# Design review: a minibinder for a bacterial ABC transporter ATP-binding protein

The target is a bacterial ABC transporter ATP-binding protein.

Target sequence: MEILNVRGLCKRYPSFELKDVSFAMQSGTIMGFVGRNGAGKSTTLKSMLNFVHPDAGGVEFFGLDFRNHELEIKERISFTFGEVNFYPKKRIRDVTDVFRRFFRSWDETAYRCLLERFELVETKKLDELSQGMRVKYAVALSLSHGAELILLDEPTSGLDPVSRDDLLDVFRDVVAENGASILFSTQIMTDLEKCADTITYIHKGRILASTTLGEFTGAYRNVSGESARTGDDVRGLLIGCRERDGRLEALIRAENAPTAEANGLQVGAADLESIMIHLERK

Starting binder sequence: MKNLSPKEKKFILLKKIFEYQMNGYRQELKDLVEANEDLSEEEKKEIMEIIDDSQAETHDLIAEGLD

Backbone model:
Amino acid sequence: MEILNVRGLCKRYPSFELKDVSFAMQSGTIMGFVGRNGAGKSTTLKSMLNFVHPDAGGVEFFGLDFRNHELEIKERISFTFGEVNFYPKKRIRDVTDVFRRFFRSWDETAYRCLLERFELVETKKLDELSQGMRVKYAVALSLSHGAELILLDEPTSGLDPVSRDDLLDVFRDVVAENGASILFSTQIMTDLEKCADTITYIHKGRILASTTLGEFTGAYRNVSGESARTGDDVRGLLIGCRERDGRLEALIRAENAPTAEANGLQVGAADLESIMIHLERK
Amino acid sequence: MKNLSPKEKKFILLKKIFEYQMNGYRQELKDLVEANEDLSEEEKKEIMEIIDDSQAETHDLIAEGLD
């Protein structure tokens, strides 16, 4: 079942634009939304929820058009965007007391469990928390109100490795136990490999791919070989080519790998990190 | 069709303000206030200054509005 459908989303700024951003997400999955800073990750997420008003396109959640059903949709989703330094002089429990009043489906037991799991002291003020702890608190709120779809902008950024791993485990548990769906943005490739079912890759405001992780990595190969022996016909197929000490290394689409082999290049499997590096190489 | 009571309109506005504050969307919150059709230009200016100066005061106003 399609839980999210983004169609033709456009937003223009003086130095950046989203260009016909389209992708869909299936219920009960985890989607990793990836790209460099400035590629359109946050603008897409903000535009999907009308925090930024898009110039064109539309978004459906649960088969419902967002603009006509915003209240119903926002009750059934959870989102955490931007920097988490709101209400710095308020205690955690005071912020939670207001937050929960906006949701009919607040789960106090889940909230208490997440406070314990994230080691959040309810009587502390938000300005007494580290950045990582403020992110954990925002995530705890997001997960506590019975959301069917959870949208997170760079939720693991700023967390130490143990806290990051624990948060990714929580994502898997929420999907496995509750049938929830999660879309999260990240630049950390191991985050995707640990928990994501699908990848949606945005580059300079356009979606380059929206597939399973296996399909994405399978679409590319790494190539290497001697620079002097590599002809112009093969060079036109190379992506992100770098030459050093008479050797070249690059990425190529899997469909063109036989041509690279025929020209004496070594061909190997490409992982997510290598693919991103070569696709983003100037 | 939006046949919303004054109470429902207030709830929606308070929720949006709270959400924007929670996510640190100061400029977007200012844009929301500027677009409001029920506020005078003087009221908009006063609210913009409060947004810049005191997030704690905004939290209290939201809490009071929900009561």

All structures and binding effects here are computed predictions, and none has been measured in an experiment.

## 1. F18W, H59V and A63W

The first variant combines F18W in helix 1 with H59V and A63W in helix 4, and predicted binding is about unchanged. W18 keeps the phenylalanine's contacts with target Y87, V98, F99 and F102 and adds V95. Where A63 only grazed the target, W63 lies against D97, V98 and R101, with a backbone hydrogen bond to R101. The smaller V59 still meets target Y87 and K90 but loses D94 and V98. Gains and losses may cancel, and the starting design remains the baseline.

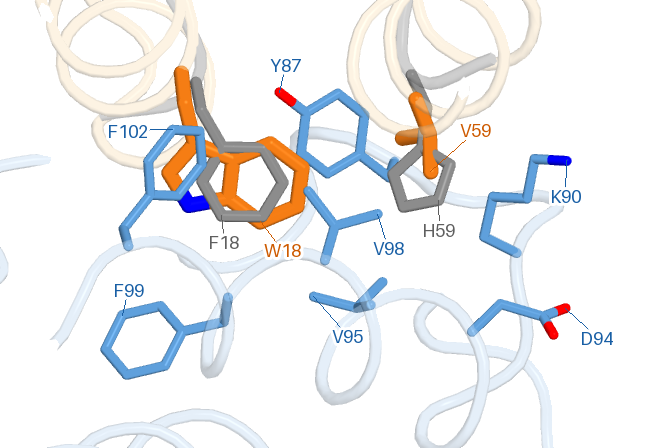
F18W and H59V near target Y87, V98, F99 and F102, with old side chains in gray, new ones in orange and target residues in blue. Here and below, any dashes link polar atoms that lie close in one sampled model; a bond that most other predictions lack is treated as absent in the text.

## 2. A56D

A56D, in helix 4, is predicted to be advantageous. The alanine hardly reached target K90, whereas the aspartate rests against K89 and K90 and hydrogen bonds to their backbone. Binder F18 also gains a backbone hydrogen bond to target Y87. A carboxylate plausibly suits this target loop because it can accept bonds from backbone amides while complementing the lysines' charge. This variant becomes the baseline.

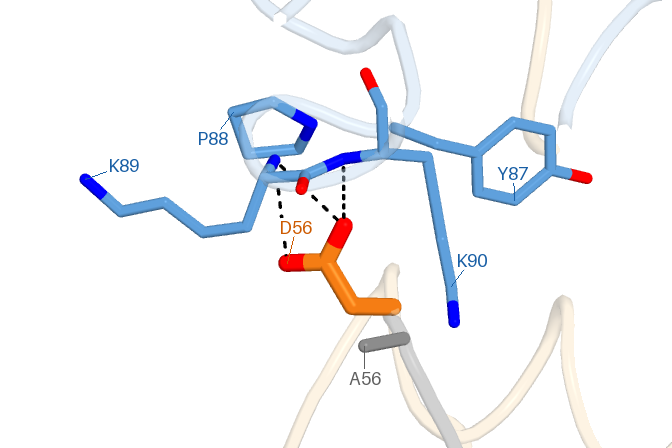
A56D beside target Y87, P88, K89 and K90.

## 3. D56N

Predicted binding is weaker with D56N at the same helix 4 position. Asparagine retains the packing and backbone hydrogen bonds with target K89 and K90. Elsewhere, binder Q21 gains a hydrogen bond to target Y87, and binder Q55 loses contact with target P88. Since the two side chains are so alike in shape, the missing negative charge is the likeliest cause. D56 stays.

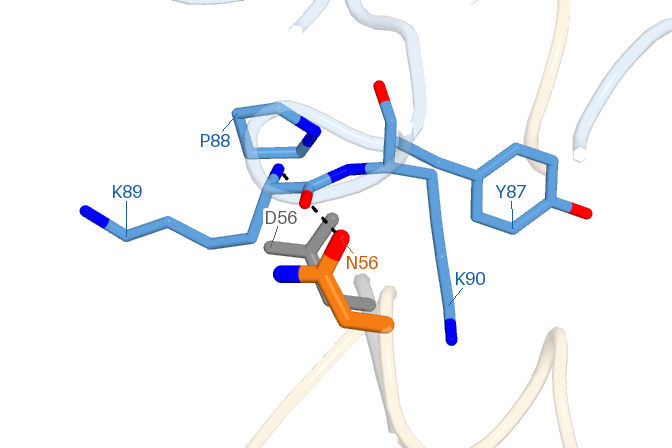
D56N with the target loop from Y87 to K90.

## 4. F11L

The helix 1 swap F11L is predicted to be damaging. Both side chains touch target F102, so the contacts alone do not explain the result. An aromatic ring may offer that phenylalanine a broader, better-matched surface than leucine can. The baseline keeps F11.

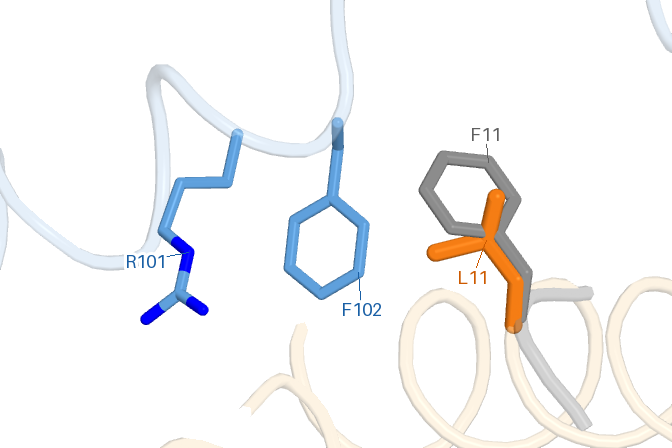
F11L next to target R101 and F102.

## 5. Y20V

With Y20V, also in helix 1, predicted binding is weaker. In the baseline, the tyrosine leans on target F51 and hydrogen bonds to the backbone of N50. Valine keeps only the F51 contact. The hydrogen bonds from binder F18 to target Y87 and from binder D56 to target K90 also disappear. Tyrosine's reach and hydroxyl probably help seat the binder, and it is retained.

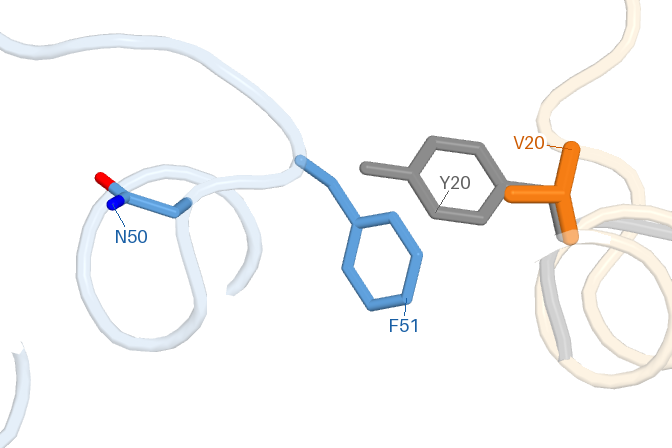
Y20V alongside target N50 and F51.

## 6. Q21T

Q21T, in helix 1, makes predicted binding stronger. Threonine sits against target Y87 just as glutamine did, while binder Q55 gains a hydrogen bond to the backbone of that same tyrosine. The shorter side chain may let the target loop settle against helix 4, which would make the benefit indirect. T21 joins D56 in the baseline.

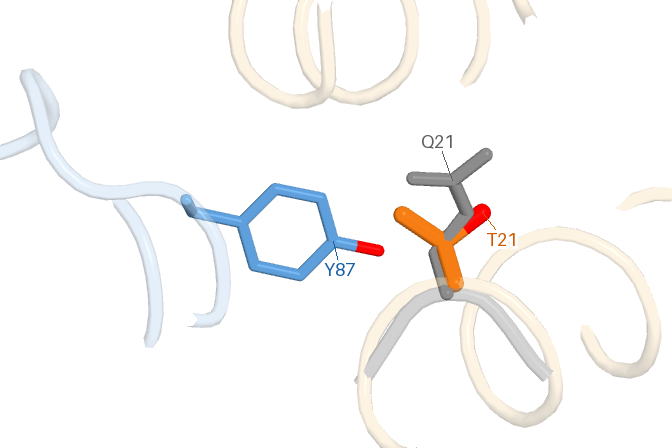
Q21T beside target Y87.

## 7. Q55P

In helix 4, Q55P is predicted to be tolerated, with little net change. The glutamine contacted target Y87 and P88 and hydrogen bonded to the Y87 backbone, whereas proline only brushes these residues. Binder F11 picks up a contact with target R101, which may offset some of the loss. With no clear gain, the baseline keeps Q55.

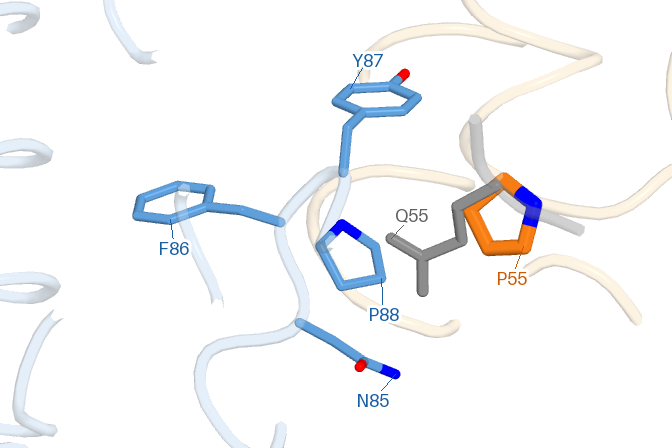
Q55P facing target N85, F86, Y87 and P88.

## 8. F18Q, I50V and H59F

Together, F18Q in helix 1, I50V in helix 3 and H59F in helix 4 are predicted to be advantageous. F59 gives up the histidine's hydrogen bond to the backbone of target D94, but keeps its packing with Y87, K90, D94 and V98 and extends to V95. Q18 touches only target F102, shedding the old contacts with Y87, V98 and F99. Binder position 50 has no lasting contact with the target before or after.

Nearby, binder K15 gains a hydrogen bond to the backbone of target F102. Binder E19 and M22 gain packing with target K74 and Y87 respectively, while binder Q55 loses target P88. Less bulk at position 18 and a more hydrophobic ring at 59 may let the helices reseat, but no swap can be credited alone. All three enter the baseline.

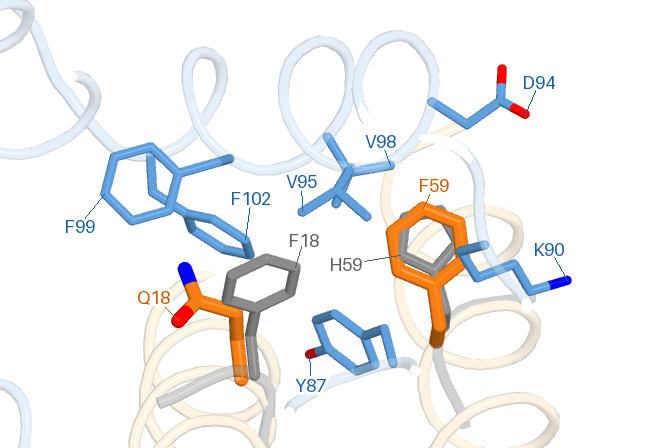
H59F and F18Q among target Y87, K90, D94, V95, V98, F99 and F102.

## 9. Q55P

Applied to the updated baseline, Q55P is predicted to be severely damaging. The variant cannot be placed reliably on the target, so its contacts are unknown. Proline removes the side chain that bonds to the backbone of target Y87, and it can distort helix 4. The same swap was tolerated in variant 7, perhaps because binder F18 then gave another hold on Y87. Tolerance evidently depends on the surrounding sequence, and Q55 stays.

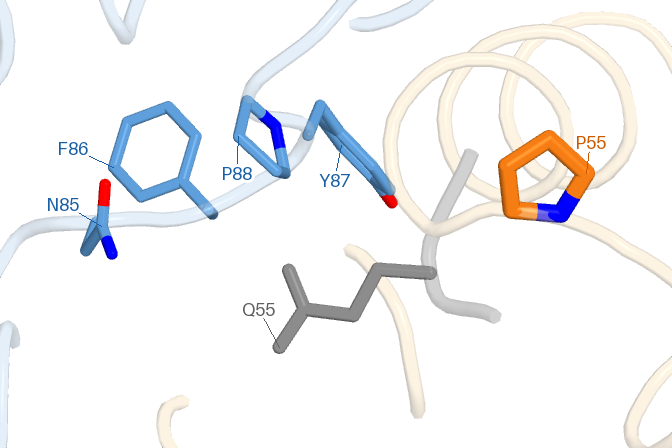
Q55P near target N85 to P88, with the variant overlaid on the earlier design's pose.

## 10. I12V

Predicted binding is essentially the same after I12V in helix 1. Valine touches target L71 as isoleucine did, which suggests that this hydrophobic contact does not need the extra carbon. The baseline continues with I12.

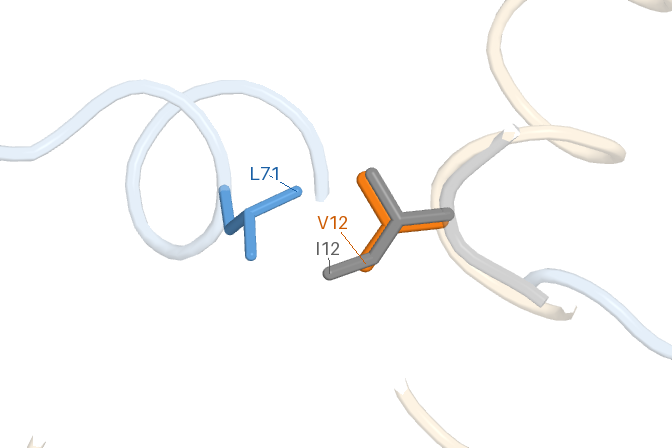
I12V next to target L71.

## 11. Y25L, T58I and F59H

The combination of Y25L, in the loop after helix 1, with T58I and F59H in helix 4 is predicted to be tolerated, roughly matching the baseline. L25 keeps target K46 and F51 but loses F81, and H59 keeps target Y87, K90 and V98 but loses D94 and V95. Neither residue at binder position 58 engages the target consistently.

Binder Q18 gains contact with target Y87, while binder K16 loses its salt bridge to target E70. The contacts do not show why these losses cost so little, and the result cautions against attributing the gain in variant 8 to F59 alone. None of these swaps is carried forward.

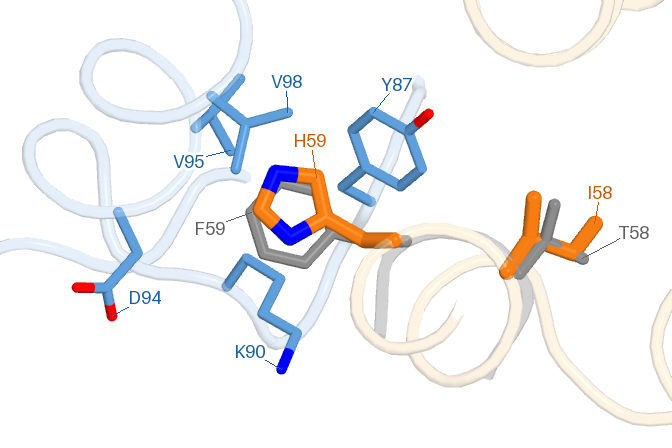
F59H and T58I with target Y87, K90, D94, V95 and V98.

## 12. E19M

E19M, in helix 1, leaves predicted binding far weaker. The baseline glutamate lies against target K74 and F79 and forms a salt bridge with K74. Methionine could supply packing but cannot pair with the lysine's charge, so the salt bridge is probably the important loss. No trustworthy bound arrangement emerges for checking this, and E19 is kept.

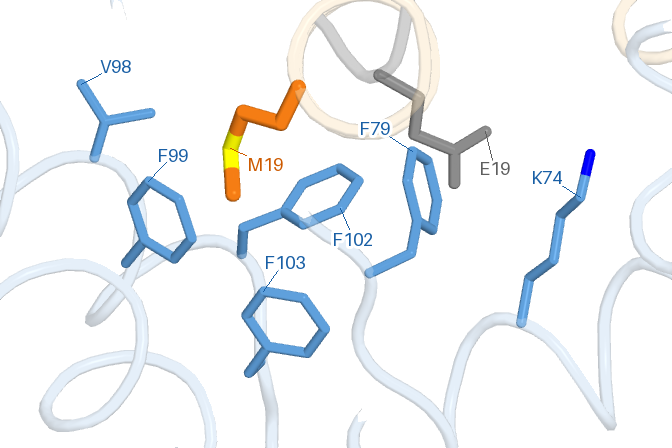
E19M with target K74, F79, F99, F102 and F103.

## 13. I47L, Q55P and F59H

Combining I47L in helix 3 with Q55P and F59H in helix 4 is predicted to be highly damaging. The binder's position on the target becomes uncertain. In the baseline, binder I47 has no persistent target contact, whereas Q55 and F59 both engage target Y87. Proline is the leading suspect, since it did similar harm alone in variant 9, and restoring histidine at 59 does not rescue it here. The baseline is unchanged.

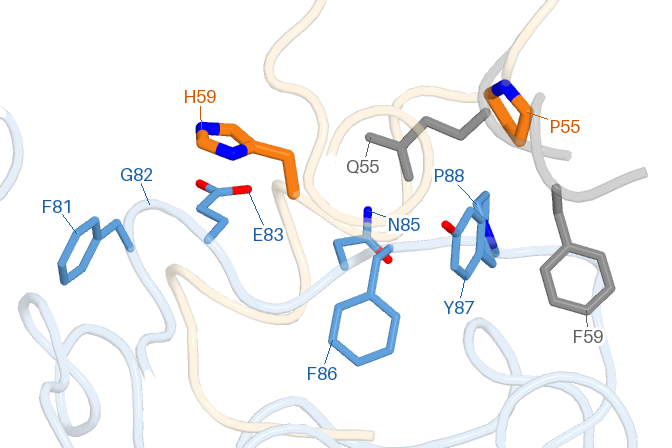
F59H and Q55P near target F81, F86, Y87 and P88, with the variant superimposed on the earlier design's pose.

## 14. Q18R, N23G and I62V

Predicted binding is much weaker with Q18R and N23G in helix 1 plus I62V in helix 4. The modelled complex is too uncertain to show new contacts. In the baseline, binder Q18 and I62 touch target F102, and binder N23 lies against target F79 and F81, hydrogen bonding to the F81 backbone.

Glycine removes that side chain and may loosen the helix, arginine brings a bulky charge toward a hydrophobic patch, and valine offers less packing surface. Any of these could contribute, and none is adopted.

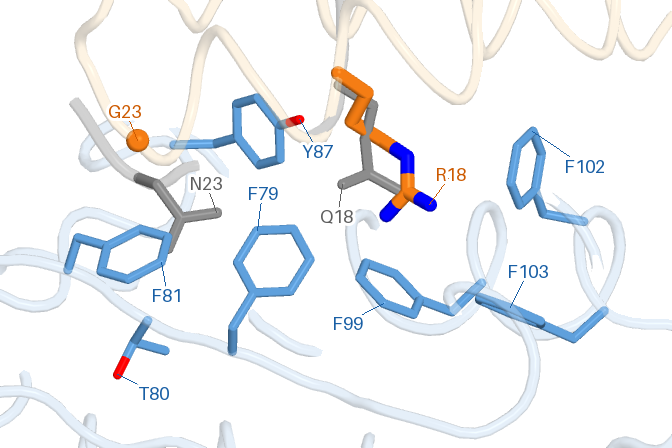
Q18R and N23G among target F79, F81, Y87, F99 and F102.

## The resulting design

The best design is variant 8, which carries F18Q, Q21T, I50V, A56D and H59F. Its predicted binding is far stronger than that of the starting design, and its interface is modelled with confidence.

Final binder sequence: MKNLSPKEKKFILLKKIQEYTMNGYRQELKDLVEANEDLSEEEKKEIMEVIDDSQDETFDLIAEGLD

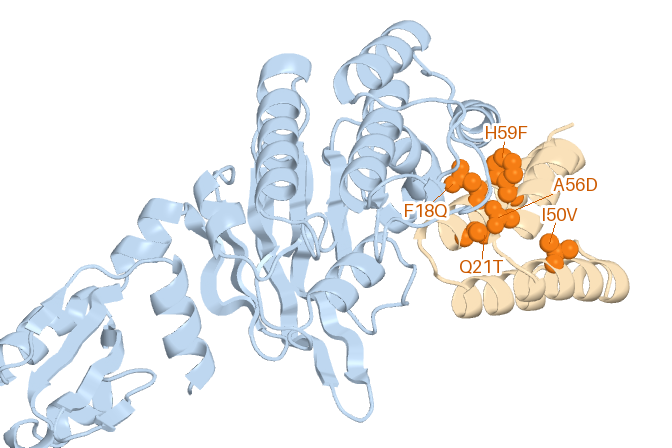
The whole final complex, with the target in pale blue, the binder in pale orange and side chains that differ from the start as orange spheres.

## What this target wants from a binder

Along the target loop from Y87 to K90, the predictions favor aspartate at binder position 56 over alanine or asparagine, and threonine at 21 over glutamine. These are the gains traced to single swaps. Binder Q55 adds a hydrogen bond to the loop's backbone, and D60 pairs with target K90.

The target's hydrophobic surface around V98, F99 and F102 is covered largely by binder F11, L14, M22, F59, I62 and L66. The predictions prefer phenylalanine to leucine at 11, and tyrosine to valine at 20, beside target F51. Binder Q18 and F59 are favored as part of a set with V50. Position 12 accepts a smaller hydrophobic residue, while 19 appears to need an acidic side chain opposite target K74.

The predictions argue against removing the charge at binder positions 19 or 56, against proline at 55 in the final sequence, and against combining Q18R, N23G and I62V. A swap tolerated on one baseline is worth checking again whenever its neighbours change.